The binder covers a mixed surface on its target, an ADP-ribose pyrophosphatase family protein from Clostridia. The site includes a largely nonpolar patch of strands, parts of helices, and loops that offer aromatic rings, charged side chains and exposed backbone. The binder is an 88-residue minibinder that meets it with five strands and a loop. None of these designs has been made or tested, and all structures and binding effects are computed.

Target sequence: MQEVNYVKYIRDRVGHDPINLTGVNMLIINENNQVLLQKRGTFPFKWGLIGGITELGESLEQTAVREAKEETGLNIKELTLLGTTSGEKCYMEHPNGDKVYFITVGYFTRNFKGVLKIDNFETKELKFFTYEELPDNIPNSHRIMIDKYYNGGACK

Starting binder sequence: MEVTVEPDKISDDLFFIYLQLIDEKGKPFYYFIRLIKQDDGTFKATIYEIFYSDDFSIFLYLKTRDVTFDPTDEGLRKLGKKIAKELQ

Here is the predicted structure of the unmutated complex.
């Protein structure tokens, strides 16, 4: 349920002032070496990785497991750190004036169980893609993480 | 303000509407409306503002209200435009 979450909690208290937000994005890789993406809308990005913002008191791993369960129905059994991004380059100002520095942790997993189930919240579709057939409309940071997995040592 | 409405039928009881509003300066604002059918036949609309970032999309809860609409593509588009006017 996203009606009251950490982002709303902190914004209700600090208004538009700059904050740090920590979140995770994850590559869920199936036995055919395909990565799971979710579709929400068509603009500005159609497809993206599974993930989300850490709630108060959550570990990064707890965030990853919760987001995967919420967004895909899958139970993640194992997570491997792929990388992190942070710092000045991760600054964003949203249209309403909210200012944020994202601290992003990337994971991958090949070890999960369950059957895909759309959460009936905002996700229209879940689909596994081969690396060679990735859709064009993916956030740049998500594409960089996917490229890092498939072209780096993590895939092996 | 230019308004684009992207409706989607998930089921007879569940509809999504994505909104893009572009102001006179070309600045985009994004909203998501989740429509869930209630026992009395009306729909509960939960409205979020979406903040798209390269790393994450953040759905910020704005409000919940009851709505009635024709559950057709045209009816959803009309509802989306109505809500867009209220968000300005």
């Amino acid at each position: 349920m996203q009606e009251v979450n950490y982002v709303k909690y902190i914004r209700d208290r600090v208004g538009h002032d700059p904050i740090n937000l920590t979140g995770v994005n994850m590559l869920i890789i199936n036995e055919n070496n395909q990565v799971l993406l979710q579709k929400r809308g068509t603009f500005p990005f159609k497809w993206g990785l599974i993930g989300g913002i850490t709630e108060l008191g959550e570990s990064l791993e707890q965030t990853a497991v919760r987001e995967a369960k919420e967004e895909t129905g899958l139970n993640i059994k194992e997570l491997t750190l792929l990388g992190t991004t942070s710092g000045e380059k991760c600054y964003m100002e949203h249209p309403n004036g909210d200012k944020v520095y994202f601290i992003t942790v990337g994971y991958f997993t090949r070890n999960f169980k369950g059957v895909l189930k759309i959460d009936n919240f905002e996700t229209k579709e879940l689909k596994f893609f081969t690396y060679e057939e990735l859709p064009d409309n993916i956030p740049n940071s998500h594409r960089i993480m996917i490229d890092k997995y498939y072209n780096g040592g993590a895939c092996k | 303000m230019e308004v684009t409405v992207e409706p989607d039928k998930i089921s007879d009881d569940l509809f999504f509407i994505y909104l893009q509003l572009i102001d006179e300066k070309g600045k985009p604002f994004y909203y998501f409306i989740r429509l869930i059918k209630q026992d009395d036949g009306t729909f509960k609309a939960t409205i979020y503002e979406i903040f798209y970032s390269d790393d994450f999309s953040i759905f910020l809860y704005l409000k919940t209200r009851d709505v009635t609409f024709d559950p057709t593509d045209e009816g959803l588009r009309k509802l989306g435009k109505k809500i867009a006017k209220e968000l300005q």

Each variant is built on the best design so far, initially the starting sequence, and is compared with it.

Tyrosine in place of the binder's Phe56 — predicted call: far worse. From the binder's loop, Phe56 nestles among the target's Gly23, Val24, Asn25, Gly52, Ile53, Phe102 and Thr104. With tyrosine, no reliable bound arrangement emerges. The only addition is a hydroxyl, so the pocket probably lacks either the room or a hydrogen-bonding partner for it.

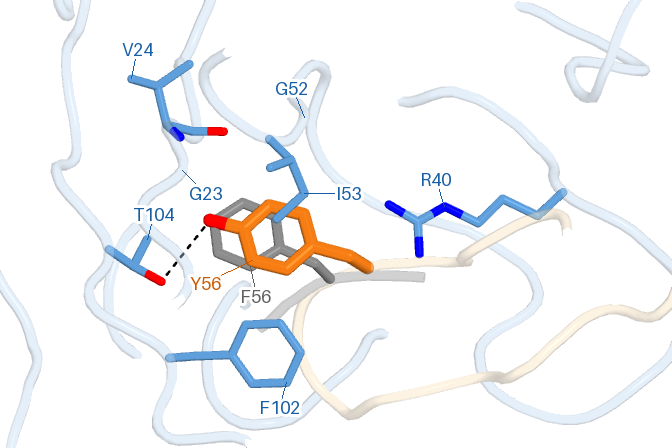
Tyrosine (orange) in place of Phe56 (gray), with target residues in blue, including Gly23, Val24, Ile53 and Phe102. The close-ups each come from a single predicted structure, whose polar contacts are dashed; the text counts only contacts that most of the models share.

A note on histidine in place of Tyr61: it leaves predicted affinity about as it is. On strand 5, tyrosine rests against the target's Glu3 and Lys8, while histidine finds no lasting partner. The binder's Lys27 also loses its hydrogen bond to the target's Pro95 backbone. These contacts seem dispensable, but with nothing gained, Tyr61 stays.

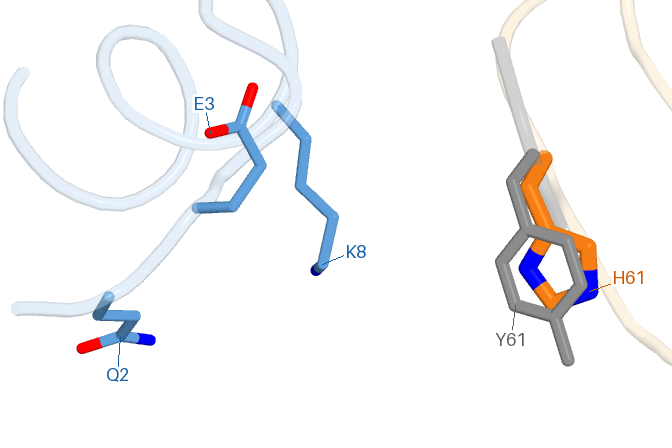
Histidine in place of Tyr61, near the target's Gln2, Glu3 and Lys8.

Summed up briefly, the prediction for lysine in place of Tyr18 with asparagine in place of Tyr48 is far worse. Tyr18, on strand 2, lies against the target's Arg40, Gly41 and Lys124 and hydrogen-bonds to the Glu122 backbone. The binder's Tyr48, on strand 4, meets the target's Phe121. The variant cannot be placed on the target with confidence. Charge repulsion at the new lysine or lost aromatic packing could be responsible, and the two changes cannot be separated.

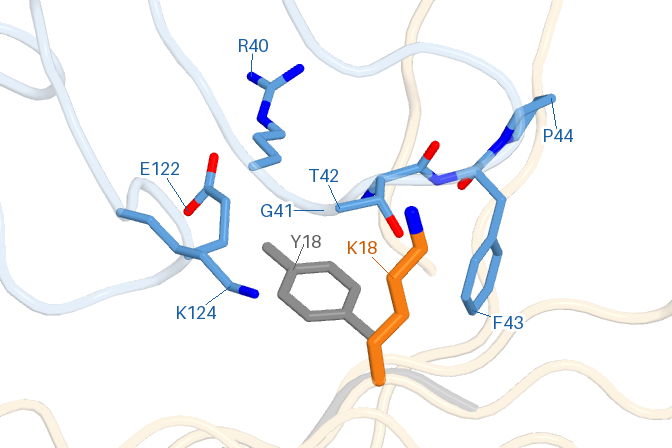
Lysine in place of Tyr18, laid onto the earlier design's pose beside the target's Arg40, Glu122 and Lys124.

In the variant with phenylalanine in place of Leu60, modelled recognition of the target is poorer. This strand 5 leucine only grazes the target's Lys8, and phenylalanine only grazes Arg11. Such faint contacts do not explain the loss.

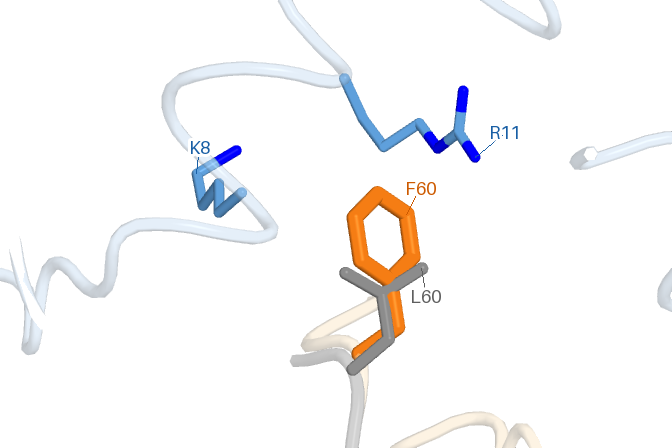
Phenylalanine in place of Leu60, with the target's Lys8 and Arg11.

Checked in silico, tyrosine in place of Ile10 with phenylalanine in place of Tyr18 looks like a large downgrade. On strand 1, the new tyrosine makes fuller contact with the target's Asn120. Phe18 leans on the target's Phe43, giving up the old packing and the hydrogen bond to the Glu122 backbone, while the binder's Glu6 and Gln20 lose touch with that ring. The missing hydroxyl at position 18 is a plausible cause, though Tyr10 may contribute.

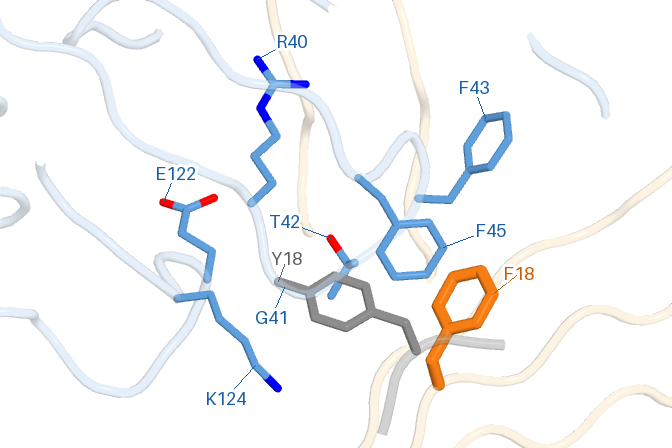
Phenylalanine in place of Tyr18, among the target's Arg40, Gly41, Phe43 and Glu122.

If the binder carries tyrosine in place of Asp54, it is expected to bind less strongly. This loop aspartate hydrogen-bonds to the backbone of the target's Asn140 and Ser141 and to the Ser141 side chain. Tyrosine keeps only the bond from its own backbone to Ser141. A small carboxylate suits the start of a helix like this one, and a bulky ring probably cannot fill that role.

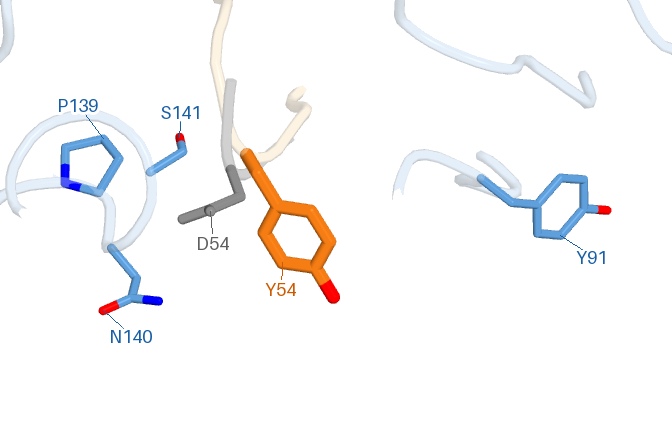
Tyrosine in place of Asp54, beside the target's Pro139, Asn140 and Ser141.

Glutamine in place of Phe56 with alanine in place of Leu60 — computed call: far worse. No dependable model of the complex results. Leu60 has little contact to lose, whereas Phe56 fills a mostly nonpolar pocket that should suit a polar amide poorly. Given the tyrosine result at position 56, glutamine is the likelier cause, although this variant does not isolate it.

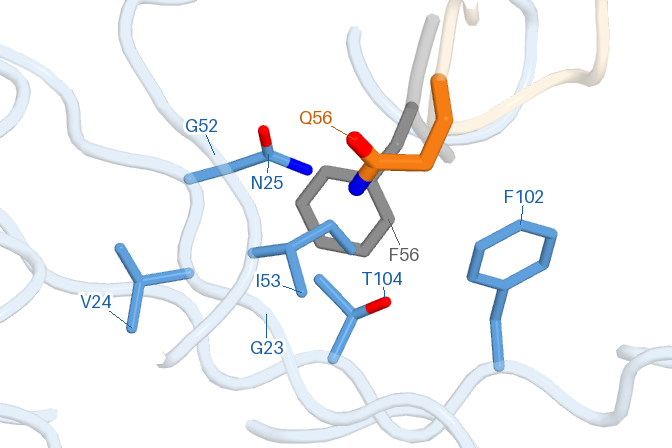
Glutamine in place of Phe56, among the target's Val24, Asn25, Ile53 and Phe102.

A note on tryptophan in place of Leu60: it weakens predicted affinity. The indole presses against the target's Lys8, which leucine hardly reaches, and new contacts appear elsewhere. However, the binder's Asp54 loses its packing and its backbone hydrogen bond with the target's Ser141. A large ring here may shift how the binder sits, which could also apply to phenylalanine.

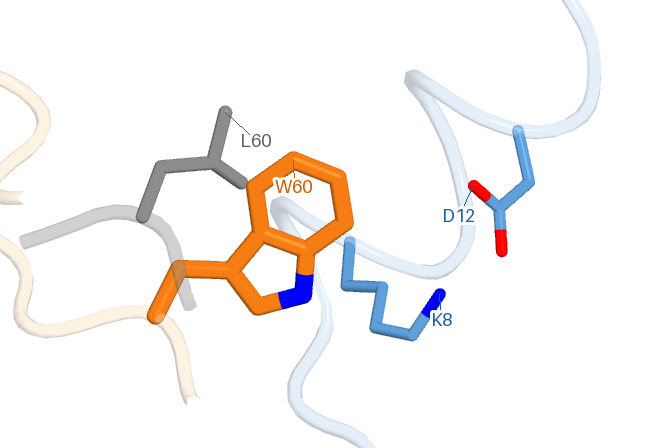
Tryptophan in place of Leu60, with the target's Lys8 and Asp12.

In a word, the prediction for serine in place of Glu6 with glutamine in place of Glu49 is neutral. On strand 1, Glu6 hydrogen-bonds to the target's Thr42, touches Phe43 and forms a salt bridge with Lys124. Serine holds none of these. Position 49, on strand 4, just brushes the target's Asn96 either way. The Glu6 interactions may be worth little because water competes for them. Neither change is carried forward.

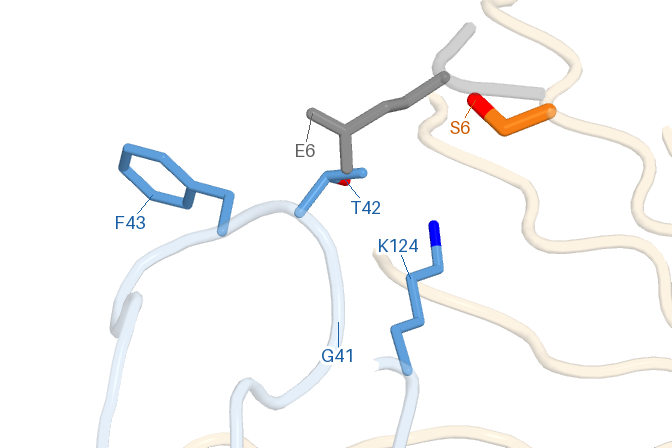
Serine in place of Glu6, near the target's Thr42, Phe43 and Lys124.

In the variant with phenylalanine in place of Glu6 and glutamine in place of Tyr18, modelled recognition is essentially intact. Phe6 has no persistent contact. Gln18 trades tyrosine's bond to the target's Glu122 for bonds to the Gly41 and Phe43 backbone, and lies against Thr42. This suggests that position 18 can do without a ring if it still bonds to the target's backbone. The starting sequence remains the best design so far.

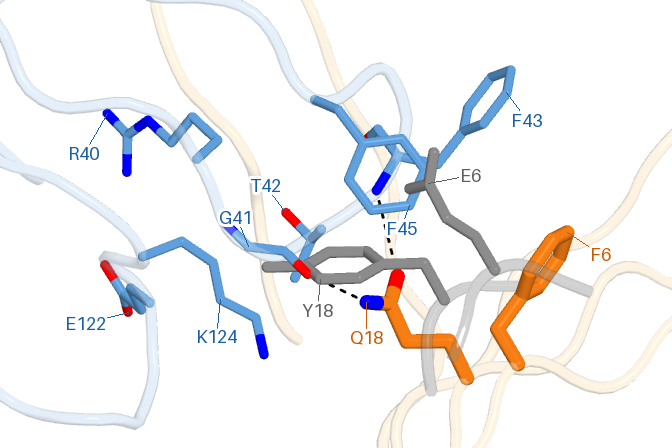
Glutamine in place of Tyr18 and phenylalanine in place of Glu6, with the target's Gly41, Thr42, Phe43 and Lys124.

Checked by computation, serine in place of Phe51 looks like a downgrade. On strand 4, phenylalanine sits against the target's His94. Serine still touches that histidine and adds a hydrogen bond to it from its own backbone, but the binder's Arg34 parts from the target's Phe121, and Asp54 loses its bond to the target's Asn140 backbone. A small polar side chain may leave too little nonpolar surface here.

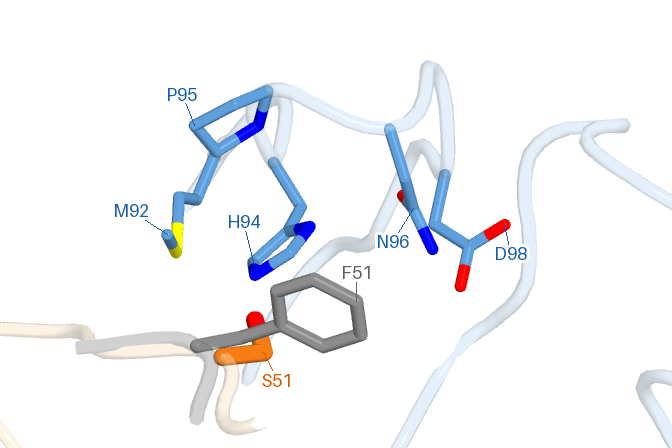
Serine in place of Phe51, near the target's Met92, His94 and Asp98.

If the binder carries asparagine in place of Tyr18 and isoleucine in place of Pro28, it is expected to bind more strongly. Asn18 leaves the target's Glu122 and Lys124, hydrogen-bonds to the Gly41 backbone and tucks against Thr42, Phe43 and Phe45. Position 28, on strand 3, only skims the target's Pro95 before and after. The short amide may fit the target loop better, and removing a proline may steady the strand, so neither gets sole credit. Both changes are carried forward.

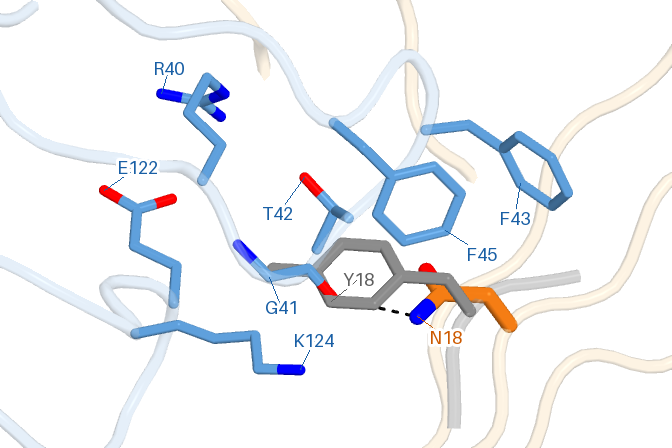
Asparagine in place of Tyr18, beside the target's Gly41, Thr42, Phe43 and Phe45.

Lysine in place of Phe32 — predicted call: better. In the best design so far, this strand 3 phenylalanine contacts the target's Thr42 and Phe121. Lysine still lies along Phe121 and adds hydrogen bonds to the backbone of both Gly41 and Phe121. Its hydrocarbon stem probably stands in for part of the ring, while its amino group can reach carbonyl oxygens on two target loops. The change is kept.

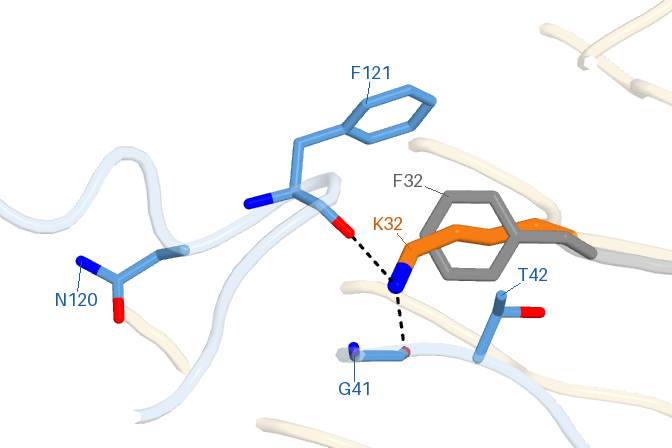
Lysine in place of Phe32, with the target's Gly41, Thr42, Asn120 and Phe121.

A note on tyrosine in place of Gln20: it greatly weakens predicted affinity. Either side chain meets the target's Phe43 from strand 2. With tyrosine, however, the binder's Thr4 and Glu6 lose contact with that ring, and Glu6 also leaves the target's Phe45. The bulkier residue may crowd its neighbours away from this loop, and contacts gained elsewhere evidently do not compensate. Gln20 stays.

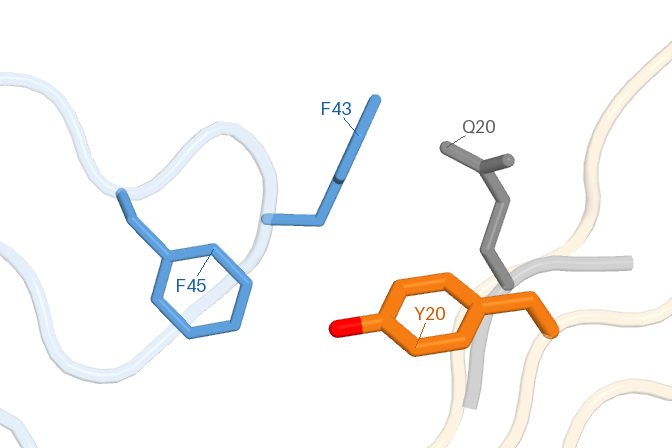
Tyrosine in place of Gln20, beside the target's Phe43 and Phe45.

In a word, the prediction for leucine in place of Phe51 is better. In the best design so far, phenylalanine touches the target's Met92, His94 and Val100. Leucine keeps only His94, while the binder's Lys32, Ile50 and Phe59 settle against the target's Thr42. A few other contacts go, including a hydrogen bond from the binder's Asn18 to that threonine. A smaller side chain that remains nonpolar, unlike serine, may let the binder seat more comfortably. The change is kept.

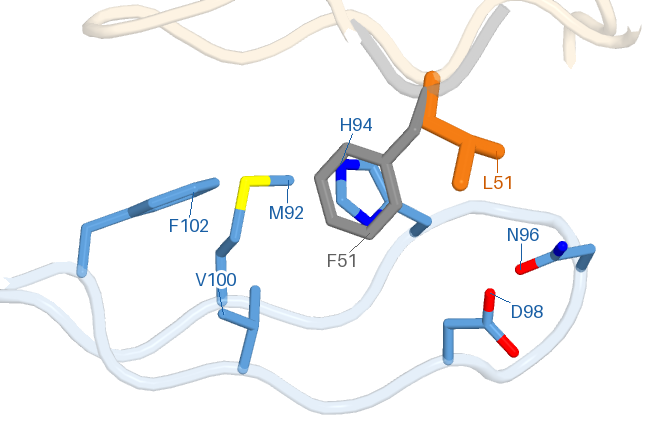
Leucine in place of Phe51, among the target's Met92, His94, Val100 and Phe102.

The best design overall has asparagine in place of Tyr18, isoleucine in place of Pro28, lysine in place of Phe32 and leucine in place of Phe51. It is predicted to bind far better than the starting sequence, and its interface is modelled with confidence.

Final binder sequence: MEVTVEPDKISDDLFFINLQLIDEKGKIFYYKIRLIKQDDGTFKATIYEILYSDDFSIFLYLKTRDVTFDPTDEGLRKLGKKIAKELQ

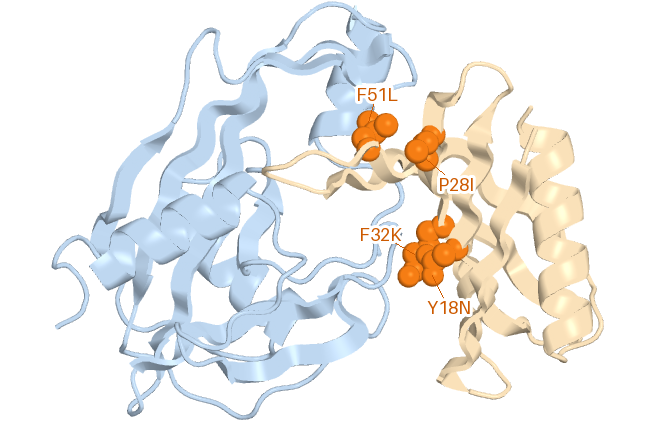
The whole final complex, with the target pale blue, the binder pale orange and the side chains that differ from the start as orange spheres.

Against this target, the predictions favor a binder anchored by its loop, with phenylalanine at position 56 in the pocket around the target's Val24, Ile53 and Phe102, and aspartate at 54 bonding to the target's Asn140 and Ser141. The binder's Asp55 adds further hydrogen bonds, though no variant tests it. On the strands, they favor side chains that bond to exposed target backbone: lysine at 32 and asparagine at 18, the latter seen only together with isoleucine at 28. Position 51 does best with a medium-sized nonpolar side chain, leucine, while positions 6 and 61 appear tolerant.

The predictions disfavor added polarity at binder position 56, serine at 51, and bulky aromatic rings at 20, 54 and 60. Lysine and phenylalanine at 18 also look like poor choices, though each appears only alongside a second change.